Engineer: The target is a bacterial SRPBCC family protein, with this sequence: MKHIYILFTICLTYNLGYTQMATAKEIAPNVSSKIKIKARVDTVWEYLLEFEKLSEFGSGIVSKSTTKGIGLGALRDVVFKDGTKRSEEVETVVPRFKKVGFKVLTPSKPFSRYYYSFQVNRANELECLVTLKSYYGLHNKKEKNQTKQKVEKELETLLKGLKKHFENQN

The starting minibinder is: QWSSPEFREAMLDLLEYLLSMVQRSQQRRQERQDKDGDDDDEEDFNDDTQRRLSEAFELFRELQQQ

Predicted complex (target, then binder):
Amino acid sequence: MKHIYILFTICLTYNLGYTQMATAKEIAPNVSSKIKIKARVDTVWEYLLEFEKLSEFGSGIVSKSTTKGIGLGALRDVVFKDGTKRSEEVETVVPRFKKVGFKVLTPSKPFSRYYYSFQVNRANELECLVTLKSYYGLHNKKEKNQTKQKVEKELETLLKGLKKHFENQN
Amino acid sequence: QWSSPEFREAMLDLLEYLLSMVQRSQQRRQERQDKDGDDDDEEDFNDDTQRRLSEAFELFRELQQQ
């Protein structure tokens, strides 16, 4: 069994390595934000997999969220309070690492691409740490600092909403 | 550590994730080649591919730290 894991790893690395991949090079998120939540890691993870709940915990910035499908490849339409709309696809579901990520299919100005992910880690038996990361590209790089500040506020609002959801139920 | 059942299951989960990512990346590349593509779309696809690989390698590093 050990040699099978090694062979799979080598084959996968080889197939990925001949493409445009920069192996060993780390791509940092444009924005990363964290929050500690007084709830068990599994409880928060399971809630994040109910994708329509974005309008619930994210009600500070999201007015409506509808979902089609379950798990990897599910589609989510989001309407923000400012009238902005986007369509998302669940691109990442890795249950062992409690990571779920969303690719925006219809990025709006200023974004040329947008992806974001949640990861839930155990802090202790009663608490977890939620990390929310955004990776994006911009049509106009002169807007880099302004856009980063806007995204920072967005991620912070989502994480605070998630925290309030679980901590106000106690 | 390398022989533990928990480590093997985690490694298999990561390999499954990586295989799914490669298949989706290849499908998206094929769909782009079938359309009148923009040069900006090609750059964004390549940047997304590197981001996907970087996130996958981050999970491998997390597993090794356990």

Analyst: All the structures and binding effects here come from computation, not measurement.

Engineer: Is A10G/D40E/N46R predicted to bind more strongly or more weakly than the starting design?

Analyst: More strongly, so it becomes the parent. The longer Glu40 reaches the target's His139 for a hydrogen bond that Asp40 lacks. Gly10 gives up most of alanine's contact with target Arg96, and Arg46 only grazes target Thr19. The hydrogen bond plausibly helps, but no mutation is isolated.

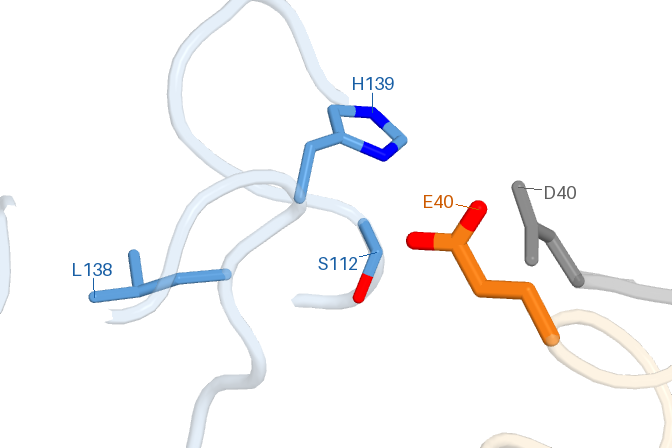
D40E near target Ser112, Leu138 and His139, with the old side chain gray, the new one orange and target residues blue. Here and below, any dashes link polar atoms that lie close in one sampled model; the text follows the consensus of the predictions, so the two can differ.

Engineer: If P5Q/R24F/D44N were built, would it be expected to beat the parent?

Analyst: Probably not; they'd be even. Phe24 loses arginine's salt bridge to target Glu89 but lies against that residue, Leu72 and Glu91. Asn44 trades a salt bridge with target Arg113 for hydrogen bonding. Position 5 stays off the interface.

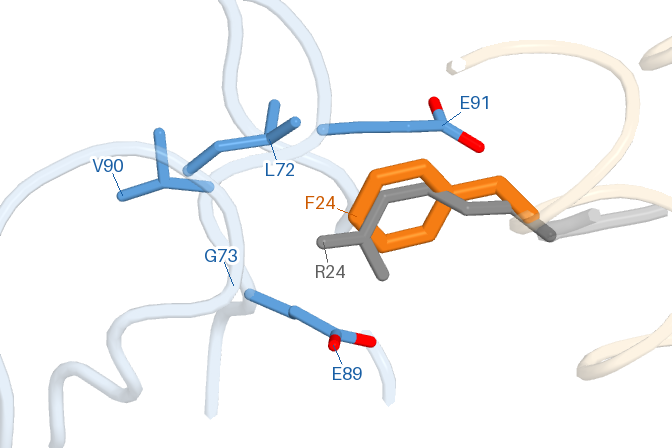
R24F with target Leu72, Glu89 and Glu91.

Engineer: Does G37M/D44N/Q50R bind less or more avidly in the model?

Analyst: About equally. Met37, in a binder loop, finds no partner. Asn44 still hydrogen-bonds to target Ser112, and Arg50 keeps glutamine's contact with target Ile27 while losing Thr19.

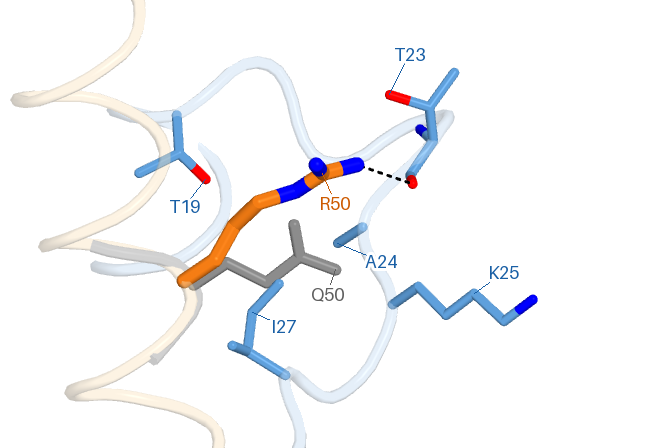
Q50R with target Thr19 and Ile27.

Engineer: Is L15I/R29E/E40N a stronger or weaker predicted binder?

Analyst: Neither. Ile15 adds target Phe8 to its contact with Leu7, while Glu29 leaves target Tyr18 and Asn40 loses His139. Either gains offset losses, or Glu40's hydrogen bond matters less than it first appears.

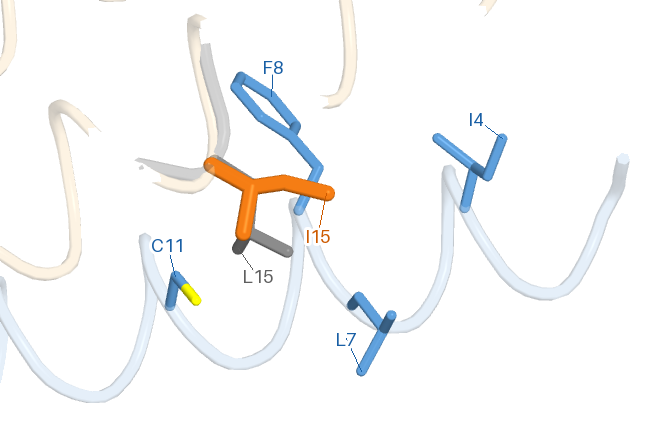
L15I with target Leu7 and Phe8.

Engineer: Would V22F/E62V be expected to outdo the parent?

Analyst: Probably not; it comes out level. Phe22 loses valine's contact with target Tyr14. Val62 cannot hydrogen-bond to target Gln119 as glutamate does, but still rests on Phe97, so that bond looks dispensable.

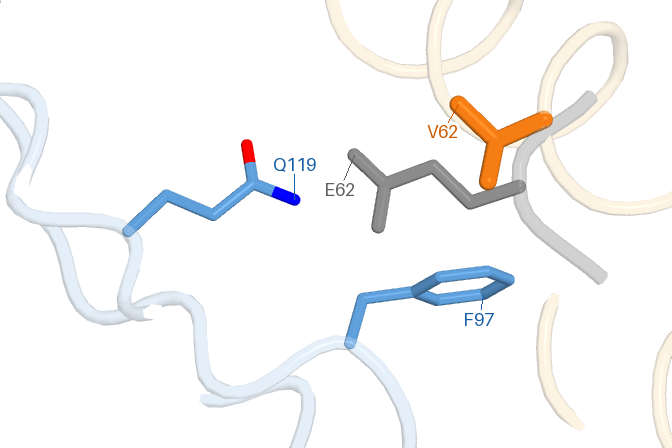
E62V with target Phe97 and Gln119.

Engineer: How avidly is R8L/D47E/T49G predicted to bind?

Analyst: Much like the parent. Position 8 moves from target Met1 to Ile4. Glu47 touches target Arg113 without aspartate's salt bridge, and Gly49, lacking a side chain, nearly loses target Thr19.

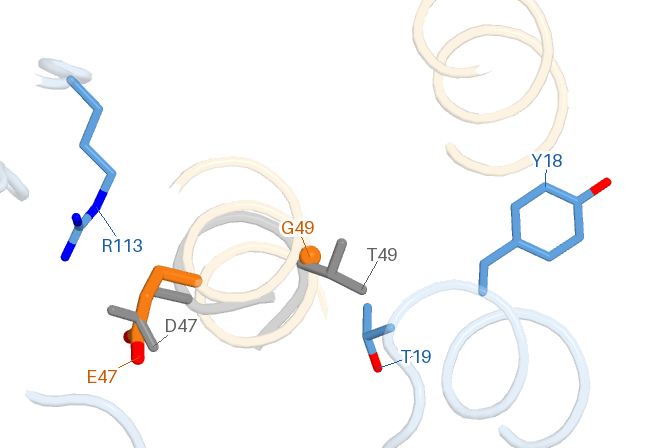
D47E and T49G with target Tyr18, Thr19 and Arg113.

Engineer: Which describes R29M/D44W in the model, stronger or weaker?

Analyst: Far weaker, with no reliable binding position. In the parent, Arg29 lies against target Tyr18, and Asp44 engages target Ser112 and Arg113. Since position 29 tolerates glutamate, I suspect the tryptophan: it is bulky and cannot accept hydrogen bonds through its side chain as aspartate and asparagine do.

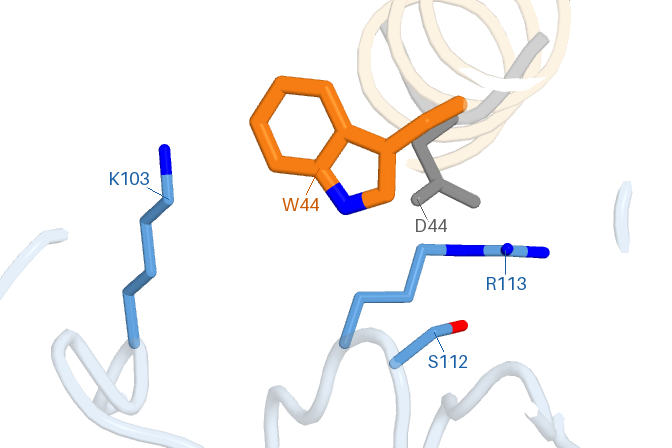
D44W with target Lys103, Ser112 and Arg113.

Engineer: Would R29M/D47F/R51Q be expected to beat the parent?

Analyst: Probably not; it falls short. Phe47 and Gln51 both touch target Ile27 but forfeit salt bridges to target Arg113 and Glu91, respectively. Met29 leaves target Tyr18, and the binder's Asp44 slips from target Ser112. Added packing apparently fails to repay the lost polar contacts.

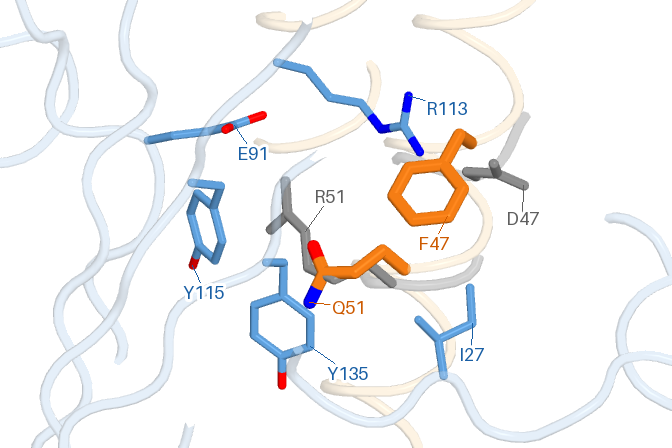
R51Q and D47F with target Ile27, Glu91, Arg113 and Tyr115.

Engineer: Is Q1G/D44N less or more avid in the predictions?

Analyst: Equally avid. Position 1 has no lasting contact either way, and Asn44 hydrogen-bonds to target Ser112 and Arg113. With little else mutated, this suggests position 44 can do without its charge.

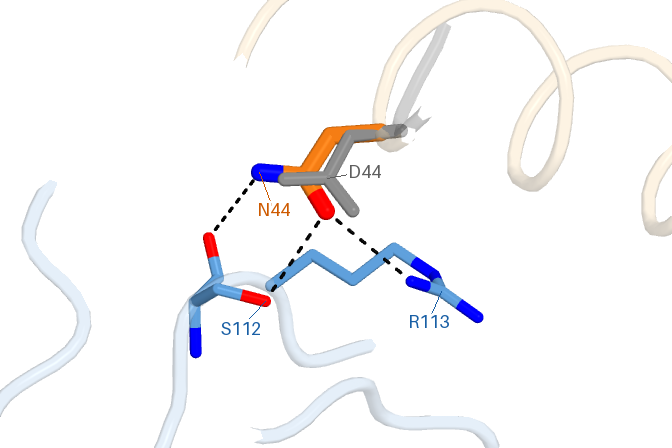
D44N with target Ser112 and Arg113.

Engineer: Is F57I/L59E predicted to be stronger or weaker?

Analyst: Much weaker, and no dependable complex emerges. The parent's Phe57 contacts target Leu12 and Met21, while Leu59 nestles against target Val94, Phe97 and Lys99. A charge on that largely greasy patch is probably costly, even beside lysine, though losing the ring at 57 may contribute.

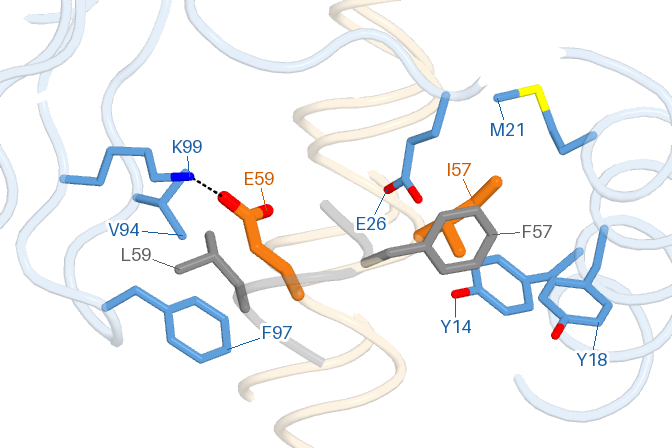
L59E and F57I with target Met21, Val94, Phe97 and Lys99.

Engineer: Would M11F/E55M be expected to surpass the parent?

Analyst: Probably not; it is weaker. Met55 still touches target Lys99 and Tyr115, but loses glutamate's salt bridge to Lys99 and hydrogen bonds to Tyr115 and Ser117. That site seems to want a carboxylate. However, Phe11 also loses methionine's contacts with target Tyr5 and Phe8.

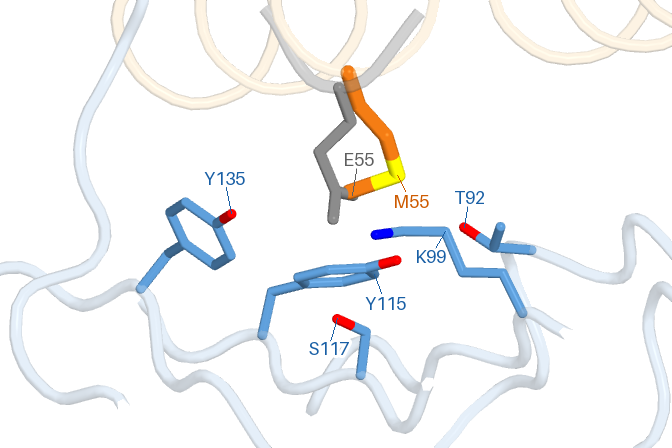
E55M with target Lys99, Tyr115 and Ser117.

Engineer: Does D48W/F57L/E62H bind less or more avidly in the model?

Analyst: Far less, with no trustworthy placement. It removes Asp48's salt bridge to target Lys103, the ring against target Met21, and the glutamate beside target Gln119. Position 62 accepts valine, so the other mutations are likelier suspects, but this step cannot separate them.

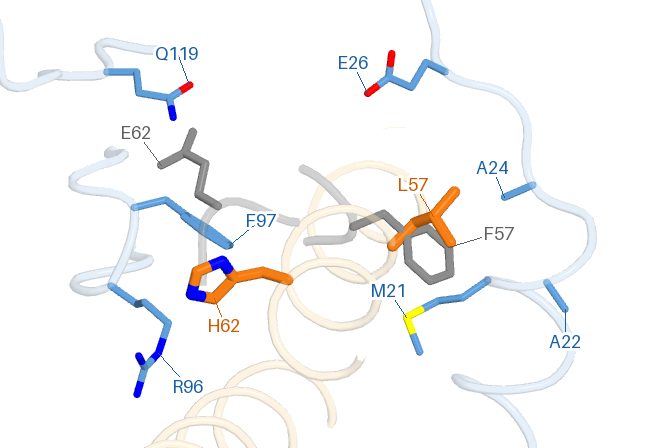
F57L and E62H with target Met21, Phe97 and Gln119.

Engineer: Is D13Q/D48E/E55H a stronger or weaker predicted binder?

Analyst: A far weaker one, without a convincing bound arrangement. The parent's Asp13, Asp48 and Glu55 pair with target Arg96, Lys103 and Lys99, respectively. Neutralizing positions 13 and 55 while lengthening 48 probably undermines that charge matching.

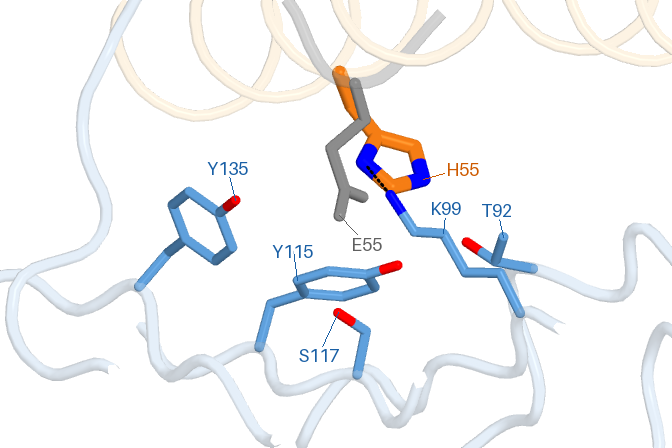
E55H with target Lys99, Tyr115 and Ser117.

Engineer: Would L15A/L18W/R24F be expected to beat the parent?

Analyst: Most likely, yes, and it becomes the new parent. Ala15 lets go of target Leu7, and Trp18 keeps target Cys11 but loses Phe8. Phe24 again swaps a salt bridge for packing across target Leu72, Glu89 and Glu91. R24F also appears in an earlier tie, and these contacts don't explain the gain.

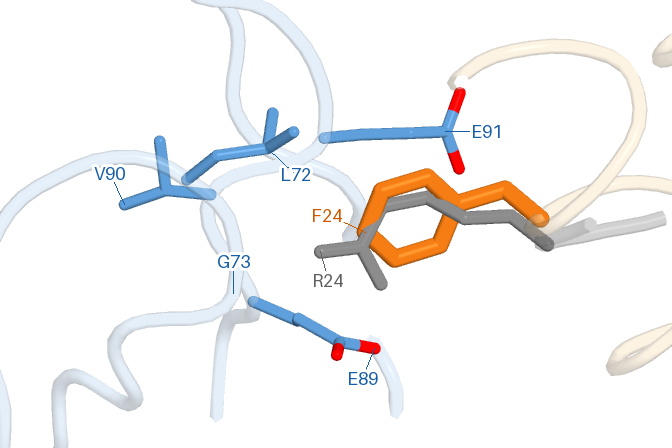
R24F with target Leu72, Glu89 and Glu91.

Engineer: Is S20I/D44N predicted to bind less or more avidly?

Analyst: Less avidly. Ile20 presses against target Leu72, which serine only brushes, and Asn44 makes its familiar hydrogen bonds to target Ser112 and Arg113. Since earlier variants tolerate D44N, isoleucine is the likelier cause, though its added contact doesn't show why.

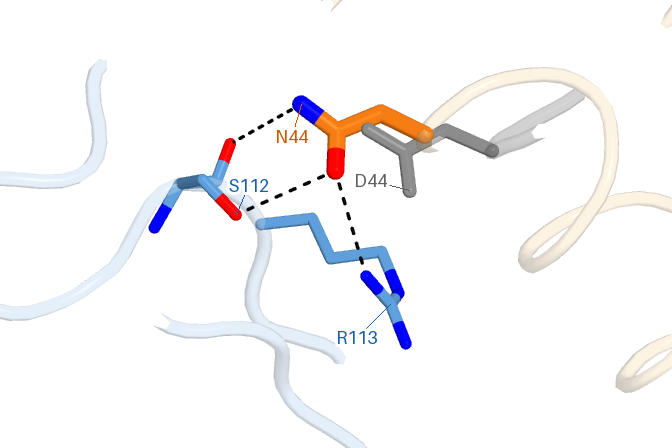
D44N with target Ser112 and Arg113.

Engineer: Does the model make M11F/L63V stronger or weaker?

Analyst: Far weaker. Phe11 gains target Phe8, where this parent's methionine has no lasting contact. Val63 still touches target Phe97, but the binder's Leu14 loses it. Shorter, helix-disfavoring valine may loosen that hydrophobic cluster, although both variants carrying M11F do poorly.

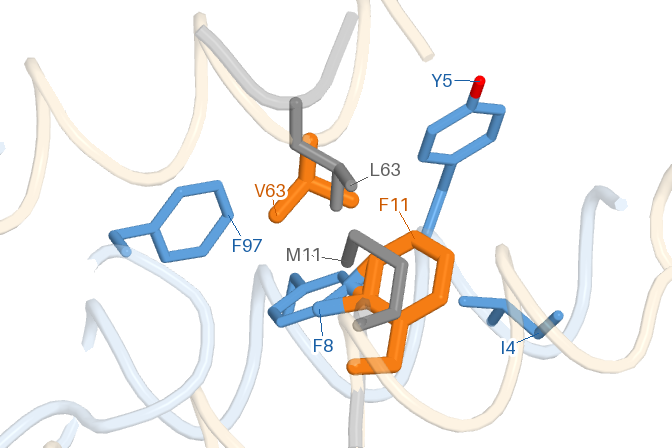
M11F and L63V with target Phe8 and Phe97.

Engineer: Would M21S/R32A be expected to outdo the parent?

Analyst: Most likely, yes, so both mutations carry forward. Neither position holds a contact with the target before or after. Elsewhere, the binder's Phe57 gains target Glu26 and Leu59 loses target Val94. The benefit may be indirect; the contacts leave it unexplained.

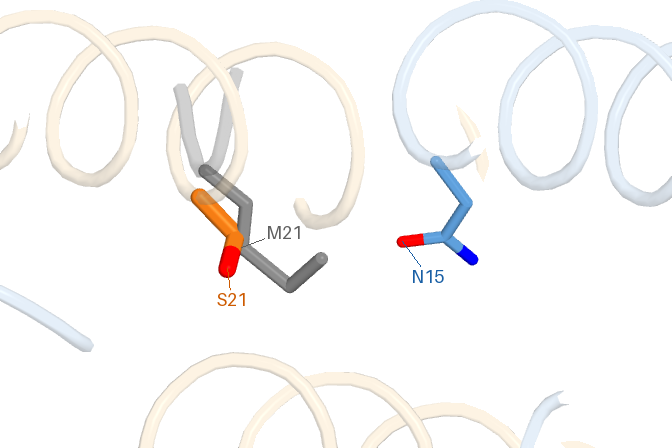
M21S near target Asn15.

Engineer: How does predicted avidity change with D44N/T49V/F57L?

Analyst: Hardly at all, so the parent stays. Asn44 keeps hydrogen bonding to target Ser112, position 49 stays clear, and Leu57 takes over phenylalanine's contact with target Glu26. Tolerance of leucine here points further toward D48W in the earlier step, though the parents differ.

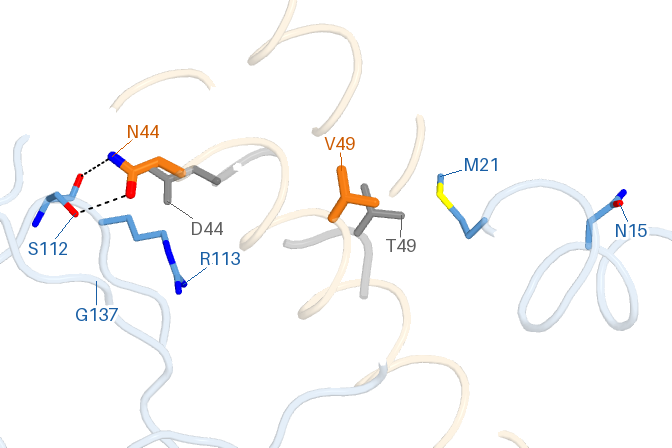
D44N and T49V with target Met21, Ser112 and Arg113.

Engineer: Is Y17Q/Q50D predicted to be stronger or weaker?

Analyst: Much weaker, with no reliable docking. The parent's Tyr17 covers target Thr92 and Val94, and Gln50 lies against target Ile27. Glutamine lacks tyrosine's broad ring, while aspartate is shorter than either glutamine or the tolerated arginine and puts negative charge beside a hydrophobic residue. Either could be responsible.

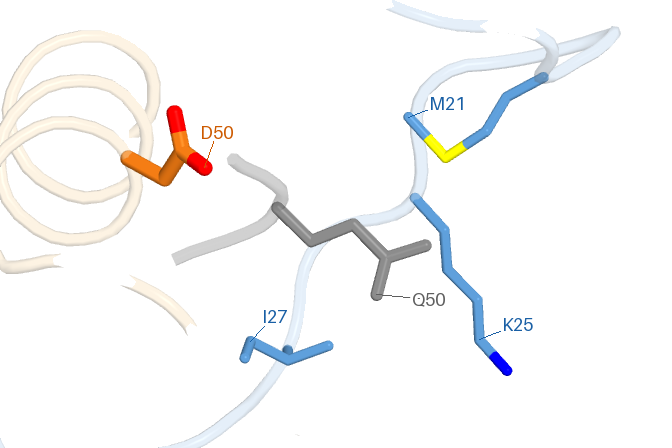
Q50D, laid onto the parent's pose, with target Met21, Lys25 and Ile27.

Engineer: Which design is best overall?

Analyst: The one combining A10G/D40E/N46R, L15A/L18W/R24F and M21S/R32A. It is predicted to bind far better than the start, with a confidently modelled interface. Its sequence is: QWSSPEFREGMLDLAEYWLSSVQFSQQRRQEAQDKDGDDEDEEDFRDDTQRRLSEAFELFRELQQQ

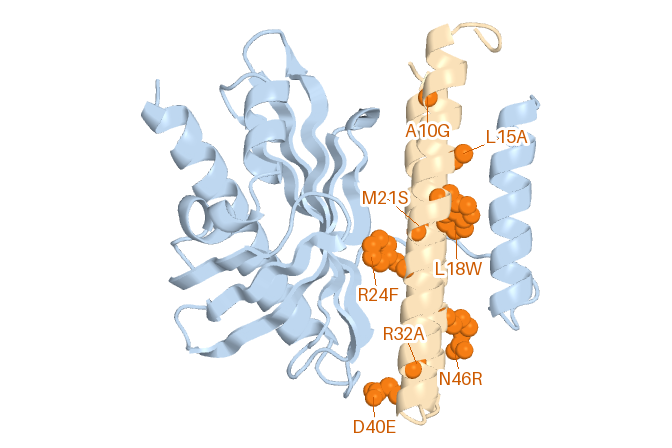
The whole final complex, with the target pale blue, the binder pale orange and side chains that differ from the start as orange spheres.

Engineer: What does this target want from a binder?

Analyst: The predictions favor hydrophobic packing alongside matched charges. The binder's Leu14, Leu59 and Leu63 gather around target Phe97, Tyr17 covers target Thr92 and Val94, and a long side chain at 50 meets target Ile27. Acidic binder residues at 13, 48 and 55 face target Arg96, Lys103 and Lys99, with Glu55 also hydrogen-bonding to Tyr115. The binder's Arg51 pairs with target Glu91, and position 44 suits aspartate or asparagine beside target Ser112 and Arg113.

They disfavor tryptophan at binder position 44 or 48, phenylalanine at 11, isoleucine at 20, valine at 63, acids at 50 or 59, and loss of Tyr17 or of the charges at 13, 51 and 55. Every step changes several residues, so these assignments remain inferences, and an extra contact does not by itself signal better predicted binding.